# Nanobody mutations at an interface with carbon monoxide dehydrogenase

The target is a bacterial carbon monoxide dehydrogenase, possibly a single domain of it.

Target sequence: MRVTDRLPIARHYACQRRVSSMQVQGSYRIPAPPQQVWEAFTDPHFVRQCLPGCQSFAPLGNDTYQATLEVGIASIKGVYTGRVAMEDKRPPFAYRLVVEGRSQLGFVKGIGDLTLQETAEKETEILVHGEVQVGGRIARVGQRILGSAAKMMMDRFFQKAIRLITAS

Starting nanobody, numbered sequentially: QVQLQESGGGLVQPGGSLRLSCAASGSISSLNSVGWYRQDPGKGRELVALIFNNGDTMYAGSVKGRFTISRDNAKNTVYLEMSSLKPEDTAVYYCNADRLIGEFDSEEFWGQGTQVTVSS

This is the structural model for those sequences.
């Protein structure tokens, strides 16, 4: 009897799939001073308007919100319900987003660190650096496709944010 | 631990019908979804059909309208009814299930596969 035959019984008969993890990052320039950008991005009414497919965004207290999003991106299409929390605020320069969500296809969990840097008079650069974990049928989509979907949703969020800030 | 056992594969003529069965050793109501993948020689596994815990279904475009997935909770079994079979449906068909565990983990289970051959 070989040691490998005893140890990996479950792995030989059923393929266990672990949570798939990936990093996301982005940089966005917003034509406003850091304090104005900070106030917008920490305002839940503003955030709701920027979230792609947002159906609801309701406070739970302590900078935590219950959100429902309809995602139309092919392989992960569906209604996602979950929570968004803002943590470790250092006004007006940094905060952390903690997100988690579920749909019929599975779950998603993410942490994003956002930093705001003044790059010119009345201009702010937001750097986003985060990590996303997915499970269930979502994890079978593959990291390249998931990374593209995450980037697309971030781009849509920030494009909308820039439009709203410049229209005010 | 969930074990999946497929049956019902075989040789069938074009235009024919077959029903595949996937029997689970544990309760299928505890699984997020159960379904079928198929694999052609020299290719990766492709999704054929899924049935979710709430009864919703999904189908690959190439089989929609010809294949029907269903489940029988009392028998702890998922079925794939295949009709209007074509030579391109020839493949090894694998039962697959997923289960969400805790807040941030998941499990996937595979059966051993059953051969379906569509040939005159």
């Amino acid at each position: 009897m070989r040691v490998t035959d005893r140890l990996p019984i479950a792995r030989h008969y059923a393929c266990q799939r672990r949570v798939s993890s990936m990093q996301v990052q982005g940089s966005y320039r917003i034509p406003a001073p850091p304090q104005q950008v900070w106030e917008a991005f920490t305002d839940p009414h503003f955030v709701r308007q920027c979230l792609p497919g947002c159906q609801s965004f309701a406070p739970l207290g302590n900078d935590t919100y219950q959100a429902t999003l309809e995602v139309g991106i092919a392989s992960i299409k569906g209604v996602y319900t979950g929570r968004v929390a803002m943590e470790d605020k250092r006004p007006p320069f940094a905060y952390r987003l903690v997100v988690e969500g579920r749909s019929q296809l599975g779950f998603v969990k993410g942490i994003g660190d956002l930093t705001l840097q003044e790059t010119a008079e009345k201009e702010t650069e937001i750097l986003v650096h985060g990590e996303v974990q997915v499970g269930g049928r979502i994890a079978r989509v593959g990291q390249r496709i998931l990374g593209s979907a995450a980037k697309m949703m971030m781009d849509r969020f920030f494009q909308k944010a820039i439009r709203l800030i410049t229209a005010s | 631990q969930v074990q999946l056992q497929e049956s019902g594969g075989g040789l069938v003529q074009p235009g024919g019908s077959l029903r595949l069965s996937c029997a689970a050793s544990g309760s299928i109501s505890s699984l997020n979804s159960v379904g079928w993948y198929r694999q052609d020689p020299g290719k990766g596994r492709e999704l054929v059909a899924l049935i979710f815990n709430n009864g919703d279904t999904m189908y690959a475009g190439s089989v929609k309208g010809r294949f029907t997935i269903s489940r029988d909770n009392a028998k702890n079994t998922v079925y794939l009814e295949m009709s209007s079979l074509k030579p391109e449906d020839t493949a090894v068909y694998y039962c697959n299930a997923d289960r969400l565990i805790g807040e941030f983990d998941s499990e996937e289970f595979w059966g051993q596969g059953t051969q379906v051959t569509v040939s005159s």

All structures and changes in binding described here are predictions, not measurements.

## CDR3 and its neighbouring loops

Step 1 changes the binder's L to H at position 100 and S to V at position 106, and the predicted effect is positive. In CDR3, L100 rests against target G106, whereas H100 hydrogen-bonds to target R102. V106 gives up the serine's hydrogen bond to the target G136 backbone for nonpolar contact with G136 and F107. Either exchange could supply the gain, and this design becomes the parent.

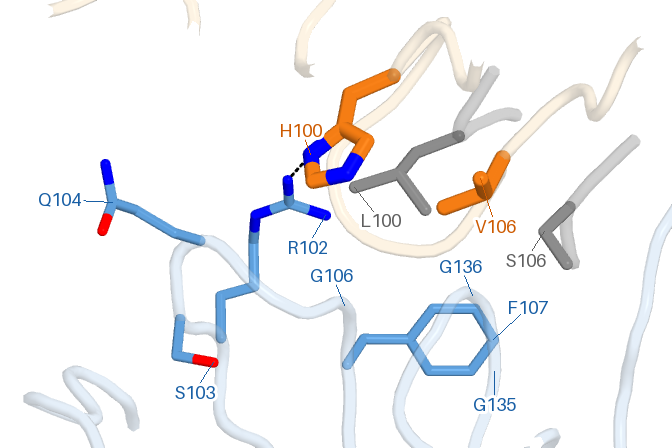
L to H at 100 and S to V at 106 near target R102, G106, F107 and G136, with old side chains gray, new ones orange and target residues blue. Only one of the repeated predictions is pictured each time, with dashes for its possible hydrogen bonds; the text follows the consensus of the predictions, so the two can differ.

Step 2, F to E at position 52 and E to D at position 108, gives a large predicted loss. The variant has no reliable bound structure. In the parent, F52 of CDR2 covers target Q104 and L105, and E108 of CDR3 forms a salt bridge with target R140. A charge may suit L105 poorly, and the shorter aspartate may not reach R140.

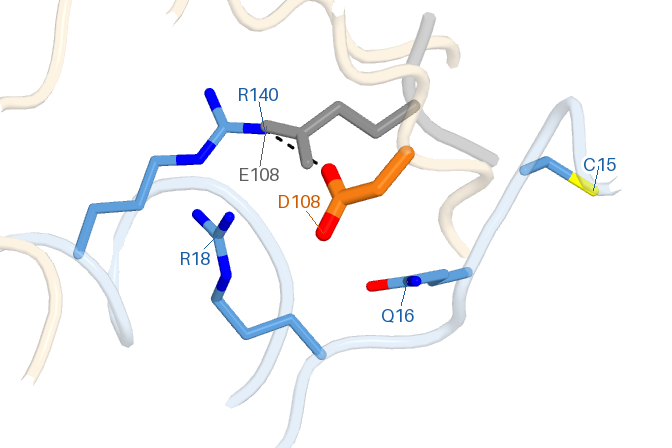
E to D at 108, with target Q16, R18 and R140.

Step 3 combines S to T at position 33 with D to E at position 98 and is much less likely to bind, by the model. No dependable placement emerges. Both original residues engage target R137, S33 of CDR1 by a hydrogen bond and D98 of CDR3 by a salt bridge. Each mutation adds just one carbon, suggesting little spare room there.

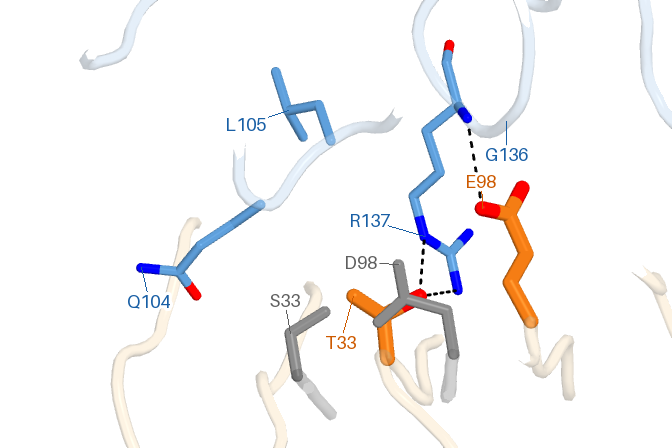
S to T at 33 and D to E at 98, with target G136 and R137.

## CDR3 along the target's arginines

Step 4, N to D at position 96 and H to Y at position 100, is predicted to be beneficial. Binder N96 hydrogen-bonds to target R137, while the charged D96 forms salt bridges with both R137 and R140. Y100 replaces the histidine's hydrogen bond by lying against target R102 and G106 and bonding to the S103 and G106 backbone. Charge pairing and the larger ring may each help, and both are carried forward.

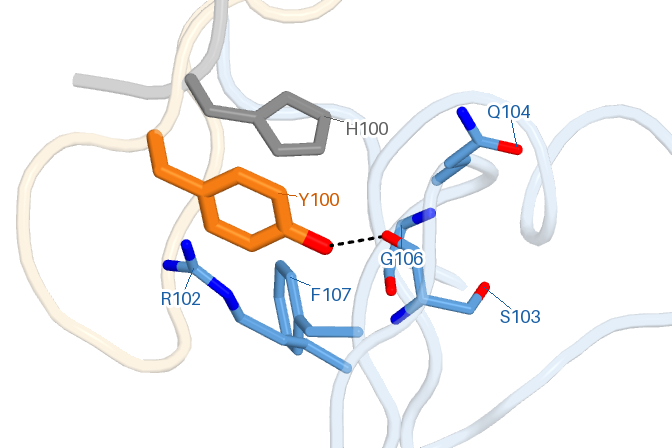
H to Y at 100, with target R102, S103 and G106.

Step 5 brings a predicted gain from Y to W at position 100 and F to Y at position 109. Binder W100 loses the tyrosine's backbone hydrogen bonds but stays against target R102 and G106 and extends to F107. Position 109 contacts target C15 with either ring. Broader aromatic coverage is a plausible explanation, although the mutations are not separated. This variant is the new parent.

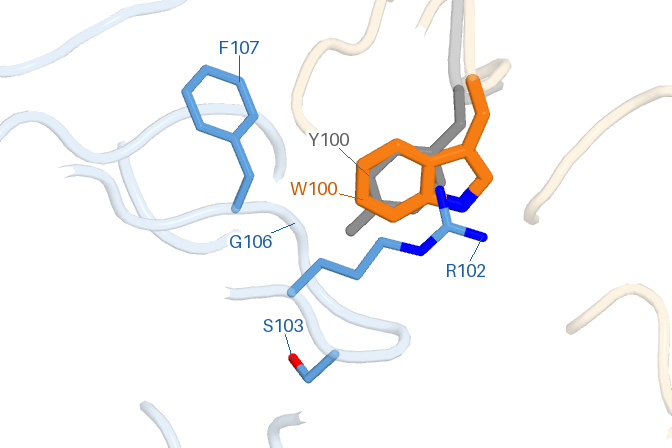
Y to W at 100, with target R102, G106 and F107.

For step 6, D to F at position 105 and E to W at position 107, the predicted effect is strongly negative. Binder F105 still touches target R17 but cannot keep the aspartate's salt bridge. W107 spreads from target C15 onto Q16 and R17. The added contact apparently does not make up for removing acids beside this basic loop.

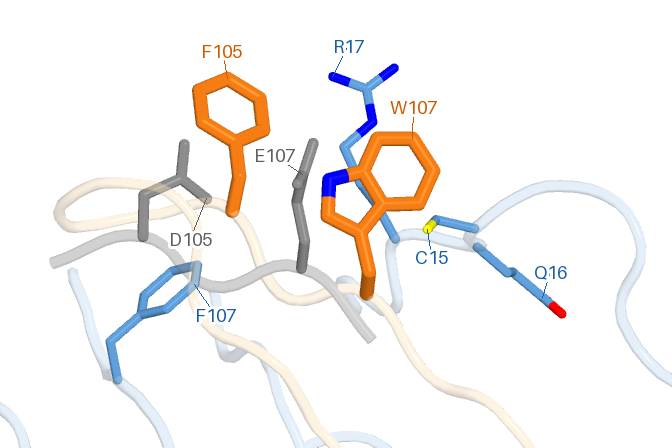
D to F at 105 and E to W at 107, with target C15, Q16 and R17.

Step 7 changes W to D at position 100 and V to L at position 106, at a large predicted cost. Binder D100 gains a salt bridge with target R102 but gives up the ring's contact with G106 and F107. L106 keeps target F107 and also reaches R102. An exposed ion pair may be a poor substitute for a broad ring, though the leucine could also contribute.

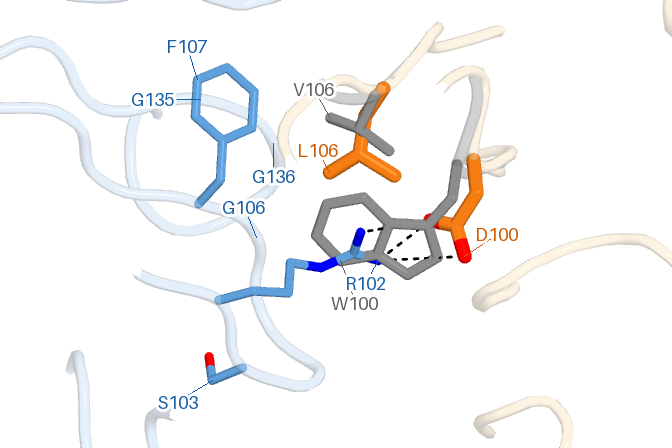
W to D at 100 and V to L at 106, with target R102, G106 and F107.

Step 8, D to W at position 96 and W to Y at position 100, is predicted to be strongly deleterious. The nanobody docks differently. Its W96 meets target R144 and I145, and Y100 hydrogen-bonds to the target R140 backbone. Since tyrosine is accommodated in step 4, the likelier cause is the bulky residue displacing the salt bridges to R137 and R140.

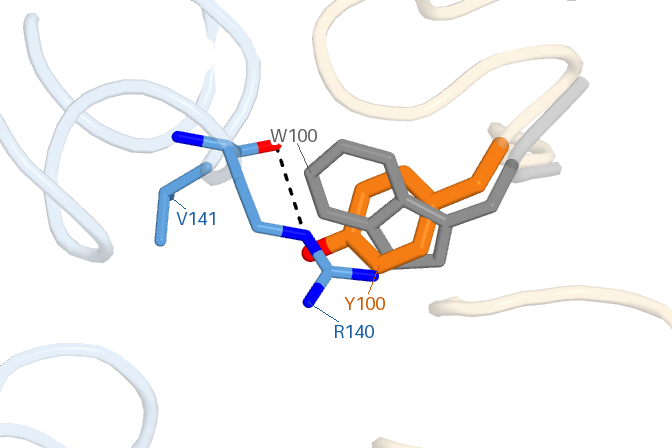
W to Y at 100 near target R140 and V141, with the old binder laid onto the new pose.

## The CDR3 tip and CDR2

Step 9, F to L at position 52 and F to N at position 104, makes binding much less likely, by the model. The complex cannot be placed with confidence. In the parent, binder F104 lies across target G82, R83, E100, G101 and R102, where small glycines probably leave room for a flat ring. Asparagine would cover less of this patch, and L52 removes the ring from target Q104 and L105.

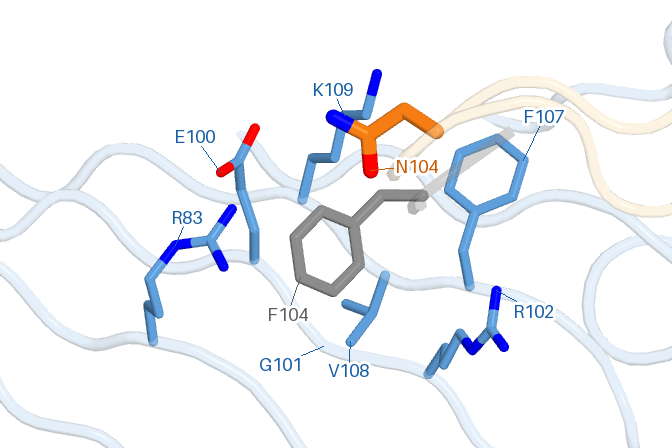
F to N at 104 near target R83, G101 and R102, with the variant laid onto the parent's pose.

A large predicted loss follows step 10, F to W at position 104 and D to V at position 105. Binder W104 contacts target E100, F107 and K109, leaving most of the phenylalanine's patch. V105 touches target R17 without a salt bridge, and binder E103 loses its bridge to target R83. Both ring fit and lost charge pairing may matter.

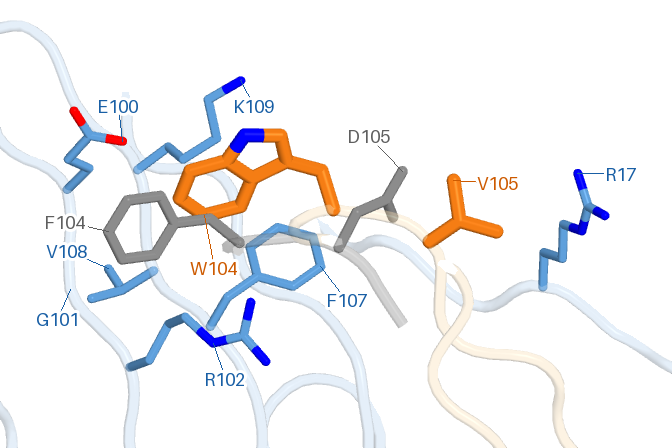
F to W at 104 and D to V at 105, with target R17, E100, F107 and K109.

In step 11, D to F at position 56 and E to D at position 103 have a strongly negative predicted effect. F56 in CDR2 loses the hydrogen bond to target Q104 and finds no lasting partner. Binder D103 keeps its backbone bond to target R102 but loses the salt bridge to R83, probably because it is shorter.

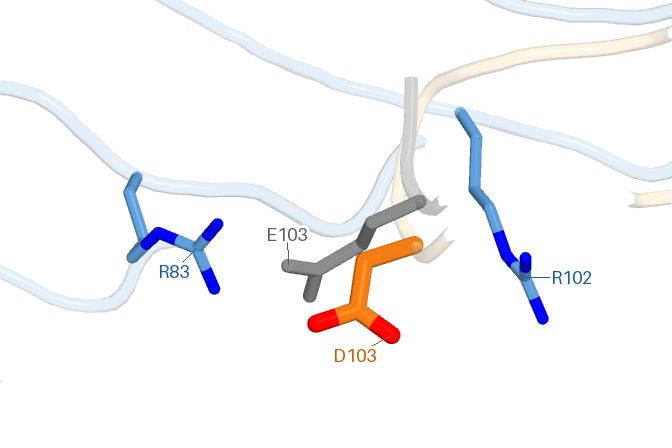
E to D at 103, with target R83 and R102.

Step 12 returns D to N at position 96 and changes F to G at position 104, for a large predicted loss. No convincing complex results. Binder N96 lacks the charge that pairs with target R137 and R140, but earlier designs dock with it. That points, without proof, to removal of the ring at 104.

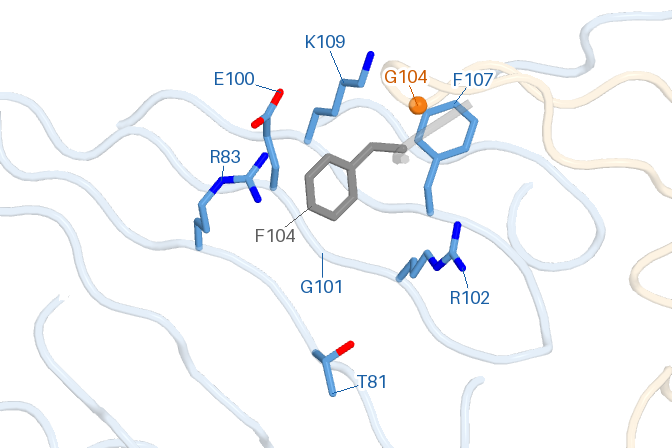
F to G at 104 near target R83, G101 and R102, with the variant laid onto the parent's pose.

Step 13, D to E at position 56 and G to D at position 102, is far less likely to bind, by the model. Binder E56 only grazes target Q104, losing the hydrogen bond, and position 102 hardly meets target R102 before or after. Binder F104 slips off target G82 and R83. The loop may need glycine's flexibility, but the direct contacts explain little.

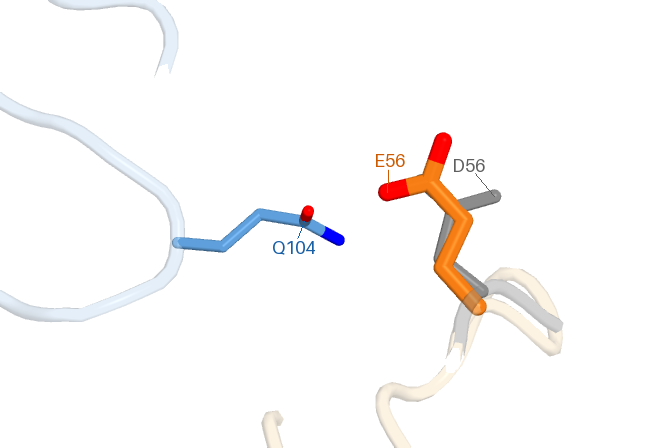
D to E at 56, with target Q104.

## The surfaces facing target Q104 and R137

Step 14 pairs N to S at position 32 with N to F at position 54 and is predicted to be highly deleterious. The binding geometry becomes uncertain. In the parent, N32 of CDR1 hydrogen-bonds to the target Q104 backbone, and N54 of CDR2 bonds to the same residue. Serine may fall short, and a phenyl ring cannot supply that bond.

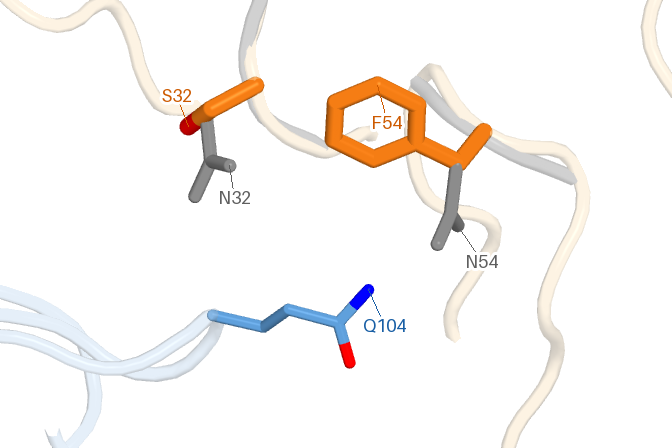
N to S at 32 and N to F at 54 near target Q104, with the variant laid onto the parent's pose.

With L to I at position 50 and F to K at position 104, step 15 produces a large predicted loss. It yields no trustworthy arrangement. L50 of CDR2 lies against target R137, which isoleucine's different branching may disturb. Binder K104 would replace the ring with a positive charge near target R83 and R102.

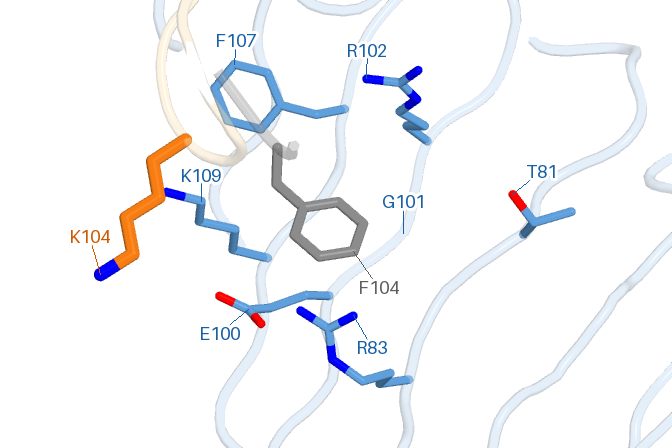
F to K at 104 near target R83, E100 and R102, with the variant laid onto the parent's pose.

The predicted effect of step 16, D to N at position 56 and D to V at position 98, is strongly negative. The model settles on no clear complex. Binder N56 could in principle still hydrogen-bond to target Q104, whereas V98 cannot keep the salt bridge to target R137. The latter is the more obvious, though unconfirmed, explanation.

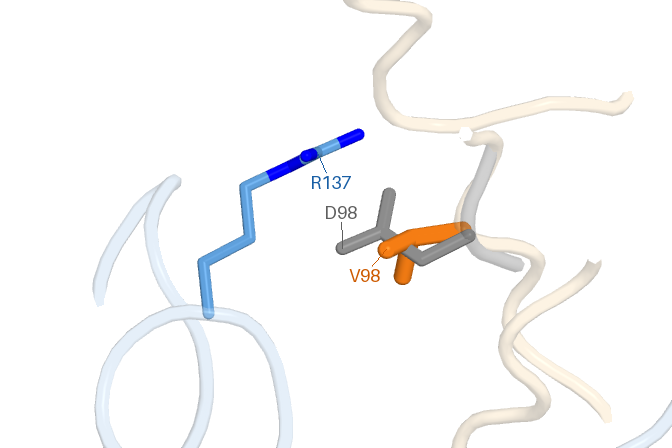
D to V at 98 near target R137, with the variant laid onto the parent's pose.

## What the target wants from a binder

The best design comes from step 5 and carries D96, W100, V106 and Y109. It has a confidently modelled interface and a large predicted gain over the start.

Final sequence: QVQLQESGGGLVQPGGSLRLSCAASGSISSLNSVGWYRQDPGKGRELVALIFNNGDTMYAGSVKGRFTISRDNAKNTVYLEMSSLKPEDTAVYYCDADRWIGEFDVEEYWGQGTQVTVSS

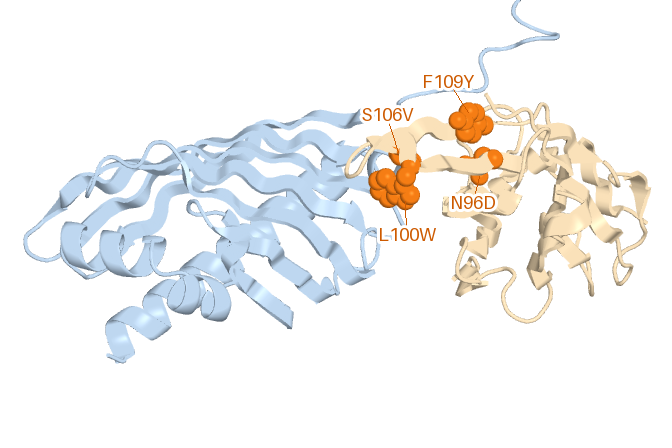
The whole final complex, with the target pale blue, the binder pale orange and side chains that differ from the start as orange spheres.

Because mutations come in pairs, individual preferences are inferences. The predictions favor an acidic CDR3 matched to the target's arginines: binder D96 with R137 and R140, D98 with R137, E103 with R83, D105 with R17, and E108 with R18 and R140. They also favor rings on the target's strands, with binder W100 over R102, G106 and F107, and binder F104 over the patch around G82 and G101. A compact nonpolar V106 adjoins target F107.

Elsewhere, the favored binder keeps polar N32, N54 and D56 around target Q104, F52 against target L105, and S33 and L50 beside target R137. The predictions argue against changing the length of paired acids, trading them for hydrophobic residues, replacing F104 or G102, or putting an acid in place of W100.